# Shaping a minibinder against a RelE/ParE family toxin

The target is a type II toxin-antitoxin system RelE/ParE family toxin from Asticcacaulis.

Target sequence: MKKLVFSNAALSDMDGIWDYSAETWSSKQADIYVNTLRSACRNLLSRRRIGQSANEIKPGHFRLFVVSHTIFYRFDVENNLIIERILHQSMDVSSRL

Starting minibinder: SNGGYSDKDIREMGIFHTEVALEEADELDRLGGPADELRERLEKVLDALQNDPDADLEALKEEFKKIDAELQAELEKARQ

Co-folded model of the target and the binder:
């Protein structure tokens, strides 16, 4: 069965997004926002959502924009979905991906 | 910086969070709680985020946090 896998960097990205959202808005809102990002990742696995090529940034990678963050992902040789990073749109992606 | 979040990022996230809070104000109303004033304040925050390019984003964040704290307290009471 195909799996959804978060890299260590993507887990750290989500922790940072939660922290920022909780400080800026509220803990409840941070939970909702991070769950929105996680649901988008599940929809990529199930093919309910399809992102765009990010080959110009890193070969073999794709991206999906959700609210104000971009999910960068790839498929491994077994077609598992690997979430590599989740970065806000104003970040310098090339230095982080 | 706060991870380099731009004013555009803050507006987009703020719109998302304010819309979630408006749905929760609708729930408070359905539960019989005092939702009208909270809804009016949330609608003003949303309008400023969407339509006022000169809005003081720090002030809007602080106003949202006050509204949200009141909303969550009312929801907790209404759900008991």
């Amino acid at each position: 069965m195909k799996k959804l896998v978060f890299s260590n960097a993507a887990l750290s990205d989500m922790d940072g997004i939660w922290d920022y959202s909780a400080e800026t808005w509220s803990s409840k809102q941070a939970d909702i926002y991070v769950n929105t990002l996680r649901s988008a990742c599940r929809n990529l696995l199930s093919r309910r959502r399809i992102g765009q090529s990010a080959n110009e940034i890193k070969p073999g990678h794709f991206r999906l924009f959700v609210v104000s963050h971009t999910i960068f992902y790839r498929f491994d040789v077994e077609n598992n979905l690997i979430i590599e990073r989740i970065l806000h749109q104003s970040m310098d992606v090339s230095s982080r991906l | 910086s706060n991870g380099g979040y731009s004013d555009k990022d803050i507006r987009e996230m703020g719109i998302f969070h304010t819309e979630v809070a408006l749905e929760e104000a609708d729930e408070l109303d359905r539960l019989g709680g005092p939702a009208d004033e909270l809804r009016e304040r949330l609608e003003k925050v949303l309008d400023a985020l969407q339509n006022d390019p000169d809005a003081d984003l720090e002030a809007l964040k602080e106003e949202f946090k006050k509204i949200d704290a009141e909303l969550q307290a009312e929801l907790e009471k209404a759900r008991q």

All structures and outcomes here are computed predictions, and none has been tested by experiment.

## Round 1: Glu12→Ala

Q: Glu12, in the binder's first helix, hydrogen-bonds to the target's Gln89. What follows from Glu12→Ala?

A: The substitution is predicted to be beneficial, and this design becomes the incumbent, the best so far. Ala12 gives up the bond and rests against the target's Val67, suggesting that a nonpolar group suits this spot.

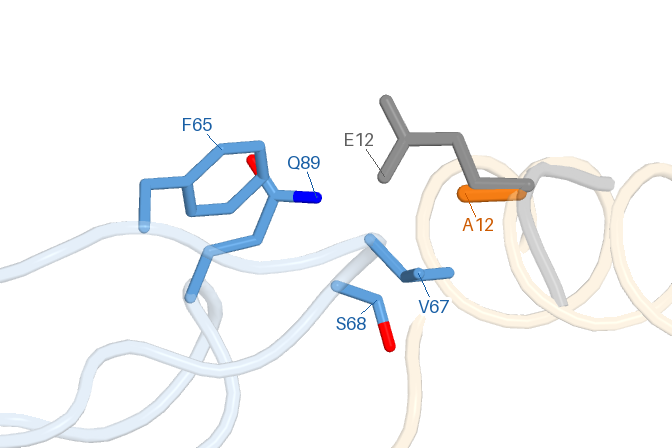
Glu12→Ala near the target's Phe65, Val67, Ser68 and Gln89, with the old side chain gray, the new one orange and target residues blue. Each close-up shows one of several predicted models, with close polar atoms joined by dashes; the text counts only contacts that most of the models share.

## Round 2: Ser6→Asp

Q: The binder's loop residue Ser6 hydrogen-bonds to the target's Ser90. How does Ser6→Asp fare?

A: It is predicted to be neutral, so the incumbent stays. Asp6 keeps the bond, and the binder's Asp9 gains packing against the target's His88. Either small polar residue seems to serve.

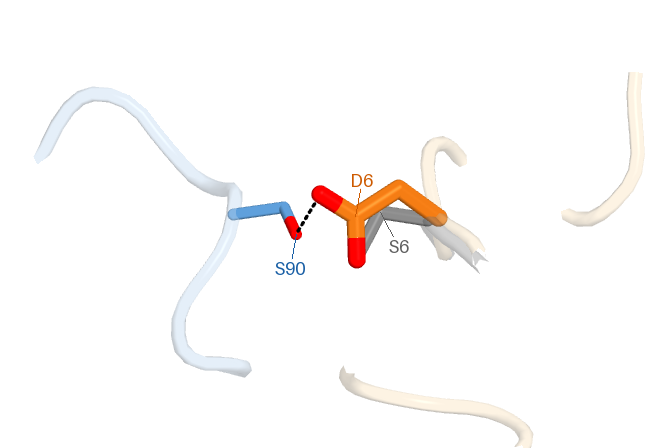
Ser6→Asp beside the target's Ser90.

## Round 3: Phe16→Tyr

Q: Phe16, in the binder's first helix, lies against the target's Ile32, Tyr33, Thr36 and Val67. What does Phe16→Tyr do by adding a hydroxyl?

A: Predicted binding is weaker. Tyr16 hydrogen-bonds to the target's Thr36 and Ile32 backbone, but the binder's Asp9 loses its bonds to the target's His88 and Gln89. Accommodating a hydroxyl on this largely nonpolar patch may shift the helix.

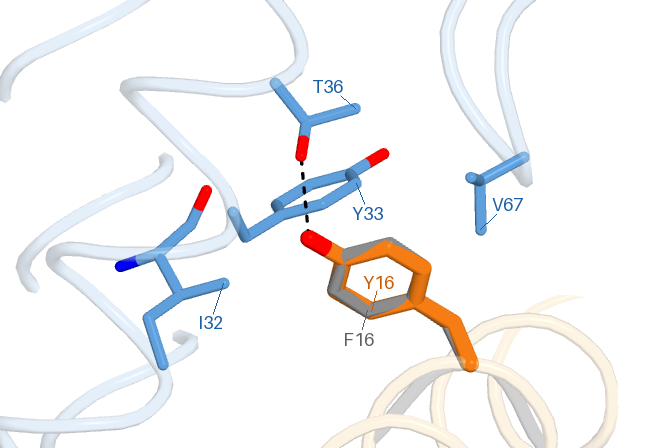
Phe16→Tyr among the target's Ile32, Tyr33, Thr36 and Val67.

## Round 4: Phe16→Met

Q: Phe16→Met offers the same target patch a flexible, nonpolar chain. How does that compare with the ring?

A: The calculation disfavors it, and Phe16 stays. Met16 reaches the target's Tyr33 and Thr36 but not Ile32 or Val67. The binder's Asp68 gains a salt bridge to the target's Lys28, while bonds to the target's Ser90 and Met13's contact with the target's His69 disappear. A plain aromatic ring probably fits this patch best.

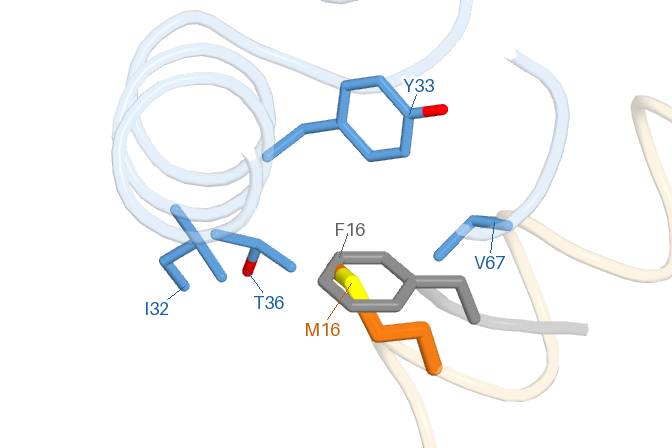
Phe16→Met with the target's Ile32, Tyr33, Thr36 and Val67.

## Round 5: Ala12→Leu

Q: The binder's Ala12 touches the target's Val67. What comes of enlarging it through Ala12→Leu?

A: Predicted binding is essentially unchanged, and alanine remains. Leu12 contacts the target's Ser68 as well as Val67, but the binder's Asp9 loses its bond to the target's Gln89. Gain and loss may cancel.

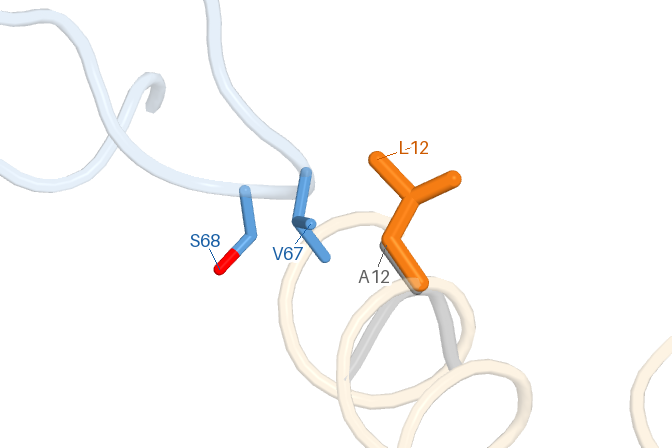
Ala12→Leu next to the target's Val67 and Ser68.

## Round 6: Ile10→Met and Gln72→His

Q: In the binder, first-helix Ile10 only grazes the target's Tyr20 and Trp25, while third-helix Gln72 leans on the target's Lys28. What happens with Ile10→Met and Gln72→His together?

A: The pair is predicted to impair binding and is dropped. Both new residues make much the same contacts as before, but the binder loses His17's backbone bond to the target's Gln29 and Glu24's salt bridge to the target's Lys28. Those losses may matter, though neither substitution can be singled out.

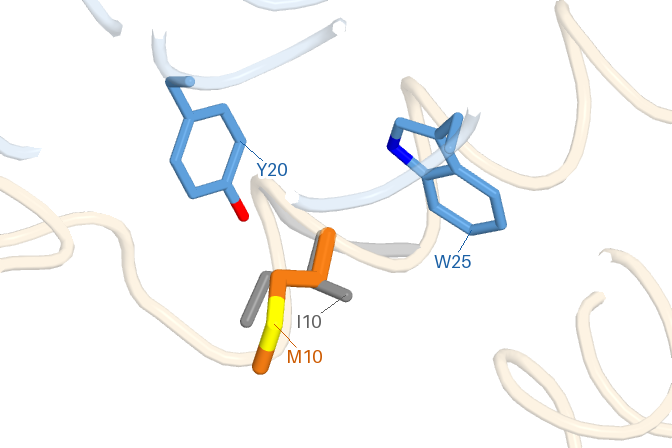
Ile10→Met near the target's Tyr20 and Trp25.

## Round 7: Phe16→Leu and His17→Arg

Q: Binder Phe16 covers the target's Ile32, Tyr33, Thr36 and Val67. Its neighbor His17 sits against the target's Trp25, Gln29 and Tyr33 and hydrogen-bonds to Gln29. How do Phe16→Leu and His17→Arg fare together?

A: They are predicted to be strongly deleterious and are discarded. The binder can no longer be placed reliably, so there are no new contacts to interpret. This round alone cannot divide the blame.

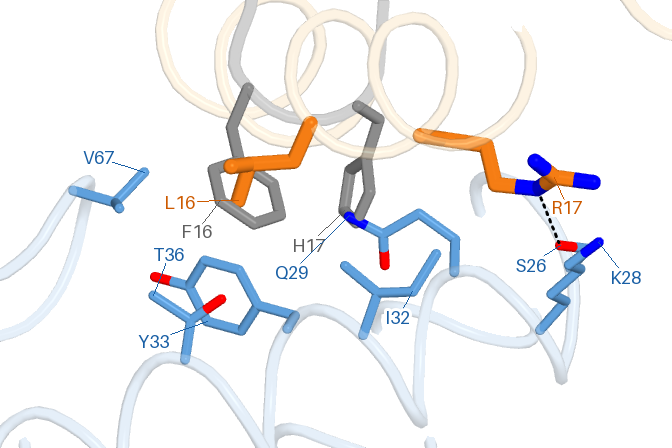
Phe16→Leu and His17→Arg with target residues including Gln29, Ile32, Tyr33, Thr36 and Val67.

## Round 8: Asp9→Ile

Q: Asp9, in the binder's first helix, touches the target's Ser68 and Gln89 and hydrogen-bonds to His88, Gln89 and Ser90. What is the effect of Asp9→Ile?

A: Predicted binding is far weaker, so the incumbent stands. Ile9 nestles against the target's Ser68, His88 and Gln89, but the hydrogen bonds are gone. A hydrocarbon side chain likely leaves these polar groups unsatisfied.

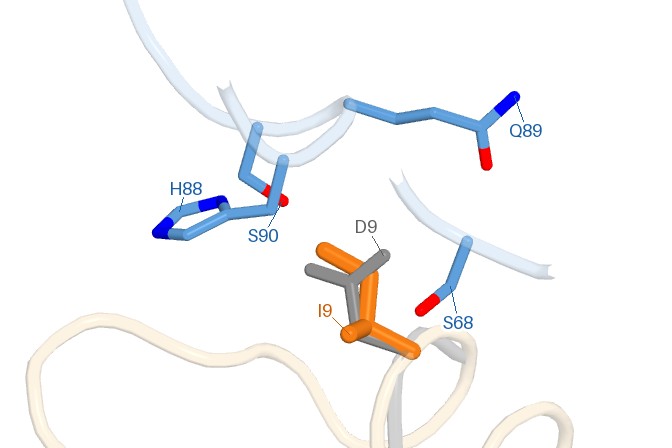
Asp9→Ile facing the target's Ser68, His88, Gln89 and Ser90.

## Round 9: His17→Arg

Q: The binder's His17 bonds to the target's Gln29 and touches Trp25 and Tyr33. What does His17→Arg do alone?

A: It is predicted to be very harmful and is not kept. Again no dependable binding arrangement emerges. Long, charged arginine presumably cannot replace a compact ring here. This substitution could by itself account for round 7, leaving the effect of Leu16 unknown.

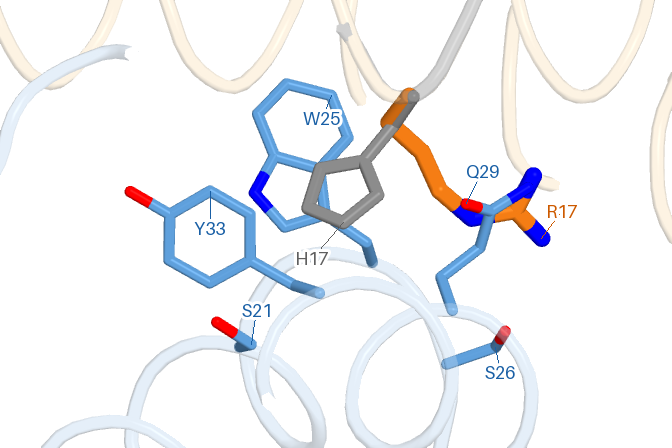
His17→Arg laid onto the incumbent's pose, with the target's Ser21, Trp25, Ser26, Gln29 and Tyr33.

## Round 10: Lys65→Thr

Q: Lys65, in the binder's third helix, hydrogen-bonds to the backbone of the target's Glu23 and lies along Thr24 and Trp25. Where does Lys65→Thr lead?

A: It is disfavored by the calculation, and lysine stays. Thr65 loses the bond and merely brushes the target's Thr24 and Trp25. It is probably too short to do lysine's work.

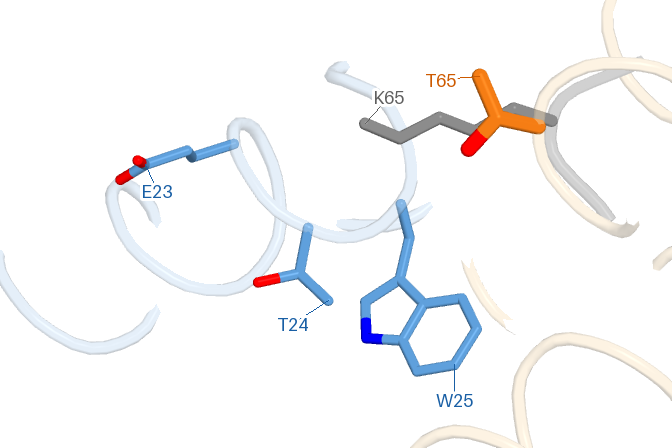
Lys65→Thr near the target's Glu23, Thr24 and Trp25.

## Round 11: Asp9→Glu

Q: The binder's Asp9 bonds to the target's His88, Gln89 and Ser90. What results when Asp9→Glu keeps the charge and lengthens the chain?

A: Predicted binding is stronger, giving a new incumbent. Glu9 bonds to the target's His88 and Ser90, reaches the backbone of Gln89 and Ser90, and makes a backbone bond with Ser68. The binder's Met13 also meets the target's Ser68, although Ser6 loses its bond to the target's Ser90. The extra reach seems to position the carboxylate better.

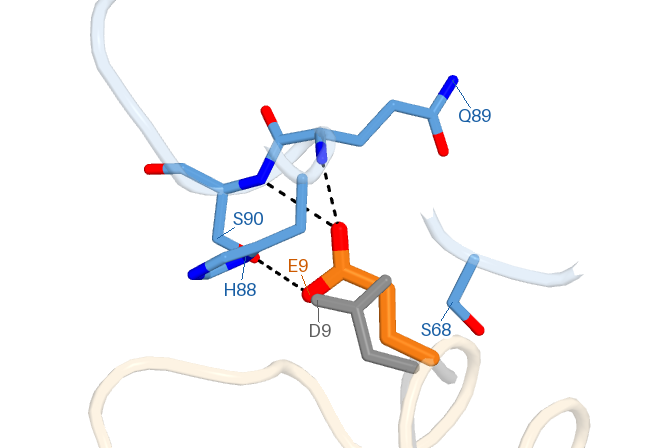
Asp9→Glu with the target's Ser68, His88, Gln89 and Ser90.

## Round 12: Asp68→Asn

Q: In the incumbent, third-helix Asp68 has only glancing contact with the target's Ser26 and Gln29. How does Asp68→Asn, which removes its charge, turn out?

A: The substitution is predicted to be harmful, so aspartate remains. Asn68 touches the same residues just as lightly, and the contacts do not explain the result. Lost attraction to the target's nearby Lys28 is one possibility.

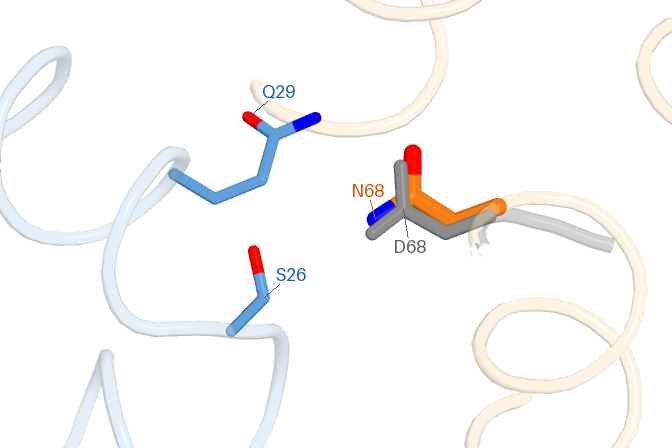
Asp68→Asn beside the target's Ser26 and Gln29.

## Round 13: Phe16→Ile and Glu24→Gln

Q: Along the binder's first helix, Phe16 spans the target's Ile32, Tyr33, Thr36 and Val67, and Glu24 forms a salt bridge with the target's Lys28. What follows from Phe16→Ile with Glu24→Gln?

A: Together they are predicted to impair binding severely, and both are dropped. Ile16 retains only the target's Val67, which the binder's Ala12 no longer touches. Gln24 loses the salt bridge and skims the target's Gln29. Lost packing and lost charge pairing could both contribute.

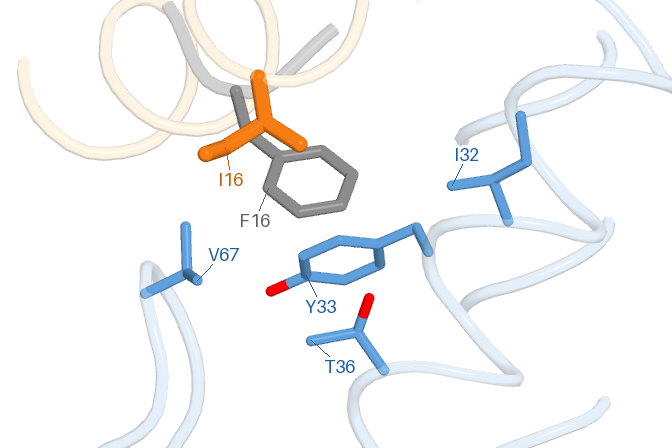
Phe16→Ile among the target's Ile32, Tyr33, Thr36 and Val67.

## Round 14: Glu9→Gln and Ala12→Val

Q: Binder Glu9 bonds to the target's Ser68, His88, Gln89 and Ser90, and binder Ala12 touches the target's Val67. What do Glu9→Gln and Ala12→Val bring?

A: The calculation strongly disfavors the pair, and the incumbent holds. Val12 still touches the target's Val67. Gln9 bonds to the target's Ser68 but no longer to His88, Gln89 or Ser90. Losing the carboxylate is a plausible cause, though branched valine may share responsibility.

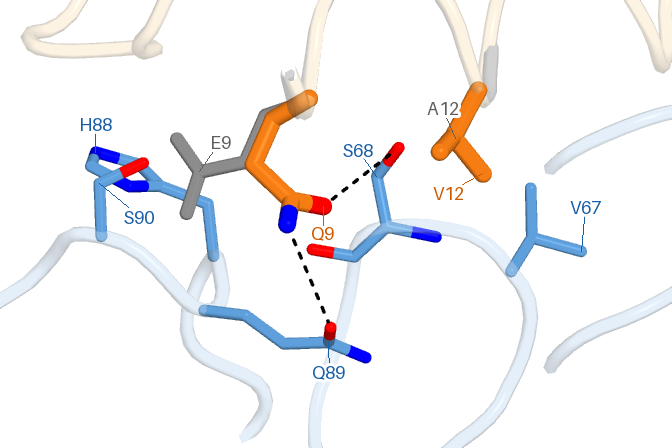
Glu9→Gln and Ala12→Val with the target's Val67, Ser68, His88, Gln89 and Ser90.

## Round 15: Leu49→Phe and Gln72→Glu

Q: Leu49, in the binder's second helix, makes no consistent target contact, while binder Gln72 now touches and hydrogen-bonds to the target's Lys28. What comes of Leu49→Phe with Gln72→Glu?

A: The pair is predicted to improve binding, and both enter the incumbent. Phe49 reaches the target's Trp25, Glu72 forms a salt bridge with the target's Lys28, and the binder's Lys65 gains contact with the target's Thr24. Aromatic packing and charge pairing may each help, but neither is tested alone.

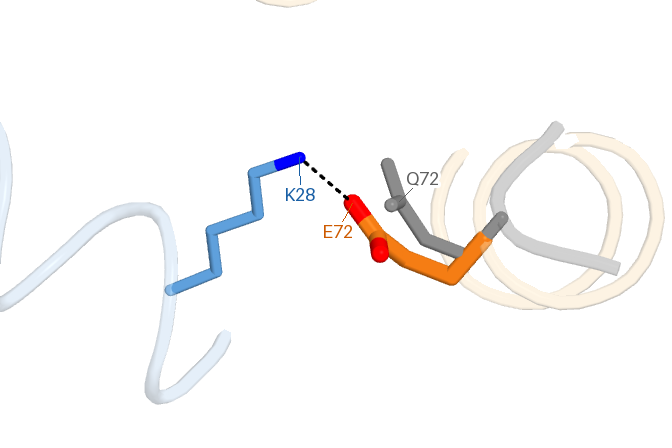
Gln72→Glu beside the target's Lys28.

## Round 16: Phe64→Val

Q: Phe64, in the binder's third helix, rests on the target's Trp25 and Gln29. What happens when Phe64→Val shrinks it?

A: It is predicted to be harmless but offers no gain, so phenylalanine stays. Val64 keeps only the target's Trp25, and the binder's Lys65 and Glu72 lose packing against the target's Thr24 and Lys28, respectively. A new bond from binder Asp68 to the target's Gln29 may compensate.

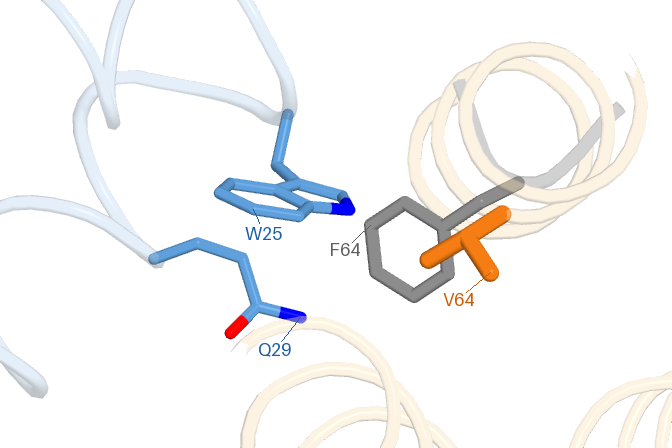
Phe64→Val near the target's Trp25 and Gln29.

## Round 17: Glu58→Asp

Q: Glu58, in the binder's third helix, has no lasting contact with the target. What does Glu58→Asp do?

A: The change is predicted to be neutral and is not adopted. Asp58 likewise stays off the target and keeps the charge, which probably explains the result, although the binder's Ser6 loses a backbone bond to the target's Ser90.

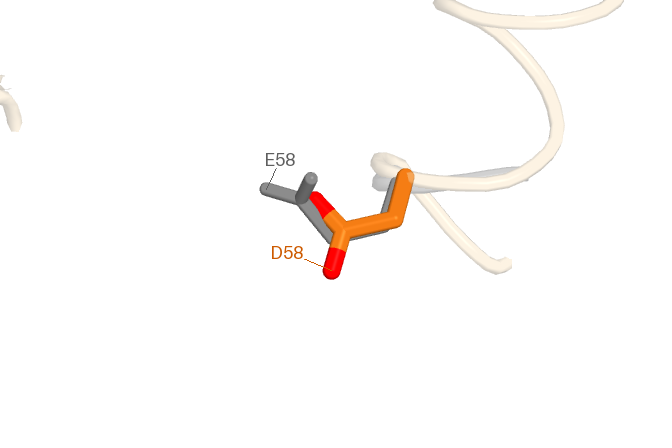
Glu58→Asp, with no target residue close enough to be drawn.

## What this target wants from a binder

The best design is that of round 15, carrying Asp9→Glu, Glu12→Ala, Leu49→Phe and Gln72→Glu. Its predicted binding is far stronger than the starting design's, and its interface is modelled with confidence.

Final sequence: SNGGYSDKEIRAMGIFHTEVALEEADELDRLGGPADELRERLEKVLDAFQNDPDADLEALKEEFKKIDAELEAELEKARQ

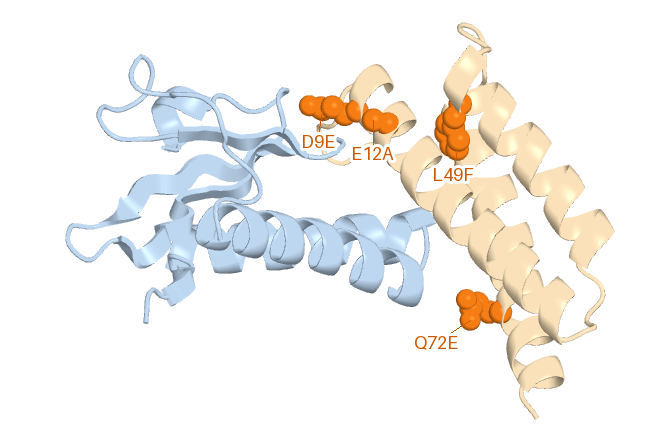
The final complex, with the target pale blue, the binder pale orange and side chains that differ from the start as orange spheres.

The predictions favor an interface carried by the binder's first helix. Position 9 does best with glutamate, facing the target's His88, Gln89 and Ser90. Position 12 suits a nonpolar residue against the target's Val67, with alanine sufficient. Position 16 prefers phenylalanine over the target's Ile32, Tyr33, Thr36 and Val67, and position 17 prefers histidine beside the target's Trp25 and Gln29. The binder's Tyr5, Met13 and Val20 add packing but are never varied.

Around the target's Trp25, the favored design has long Lys65 and aromatic Phe49, while binder position 64 tolerates valine. Near the target's Lys28 it places acidic Glu24, Asp68 and Glu72, although only Asp68 is tested alone.

The predictions argue against isoleucine at binder position 9, tyrosine or methionine at 16, arginine at 17, threonine at 65 and asparagine at 68. Added contacts are not always favored, apparently because they can cost hydrogen bonds elsewhere.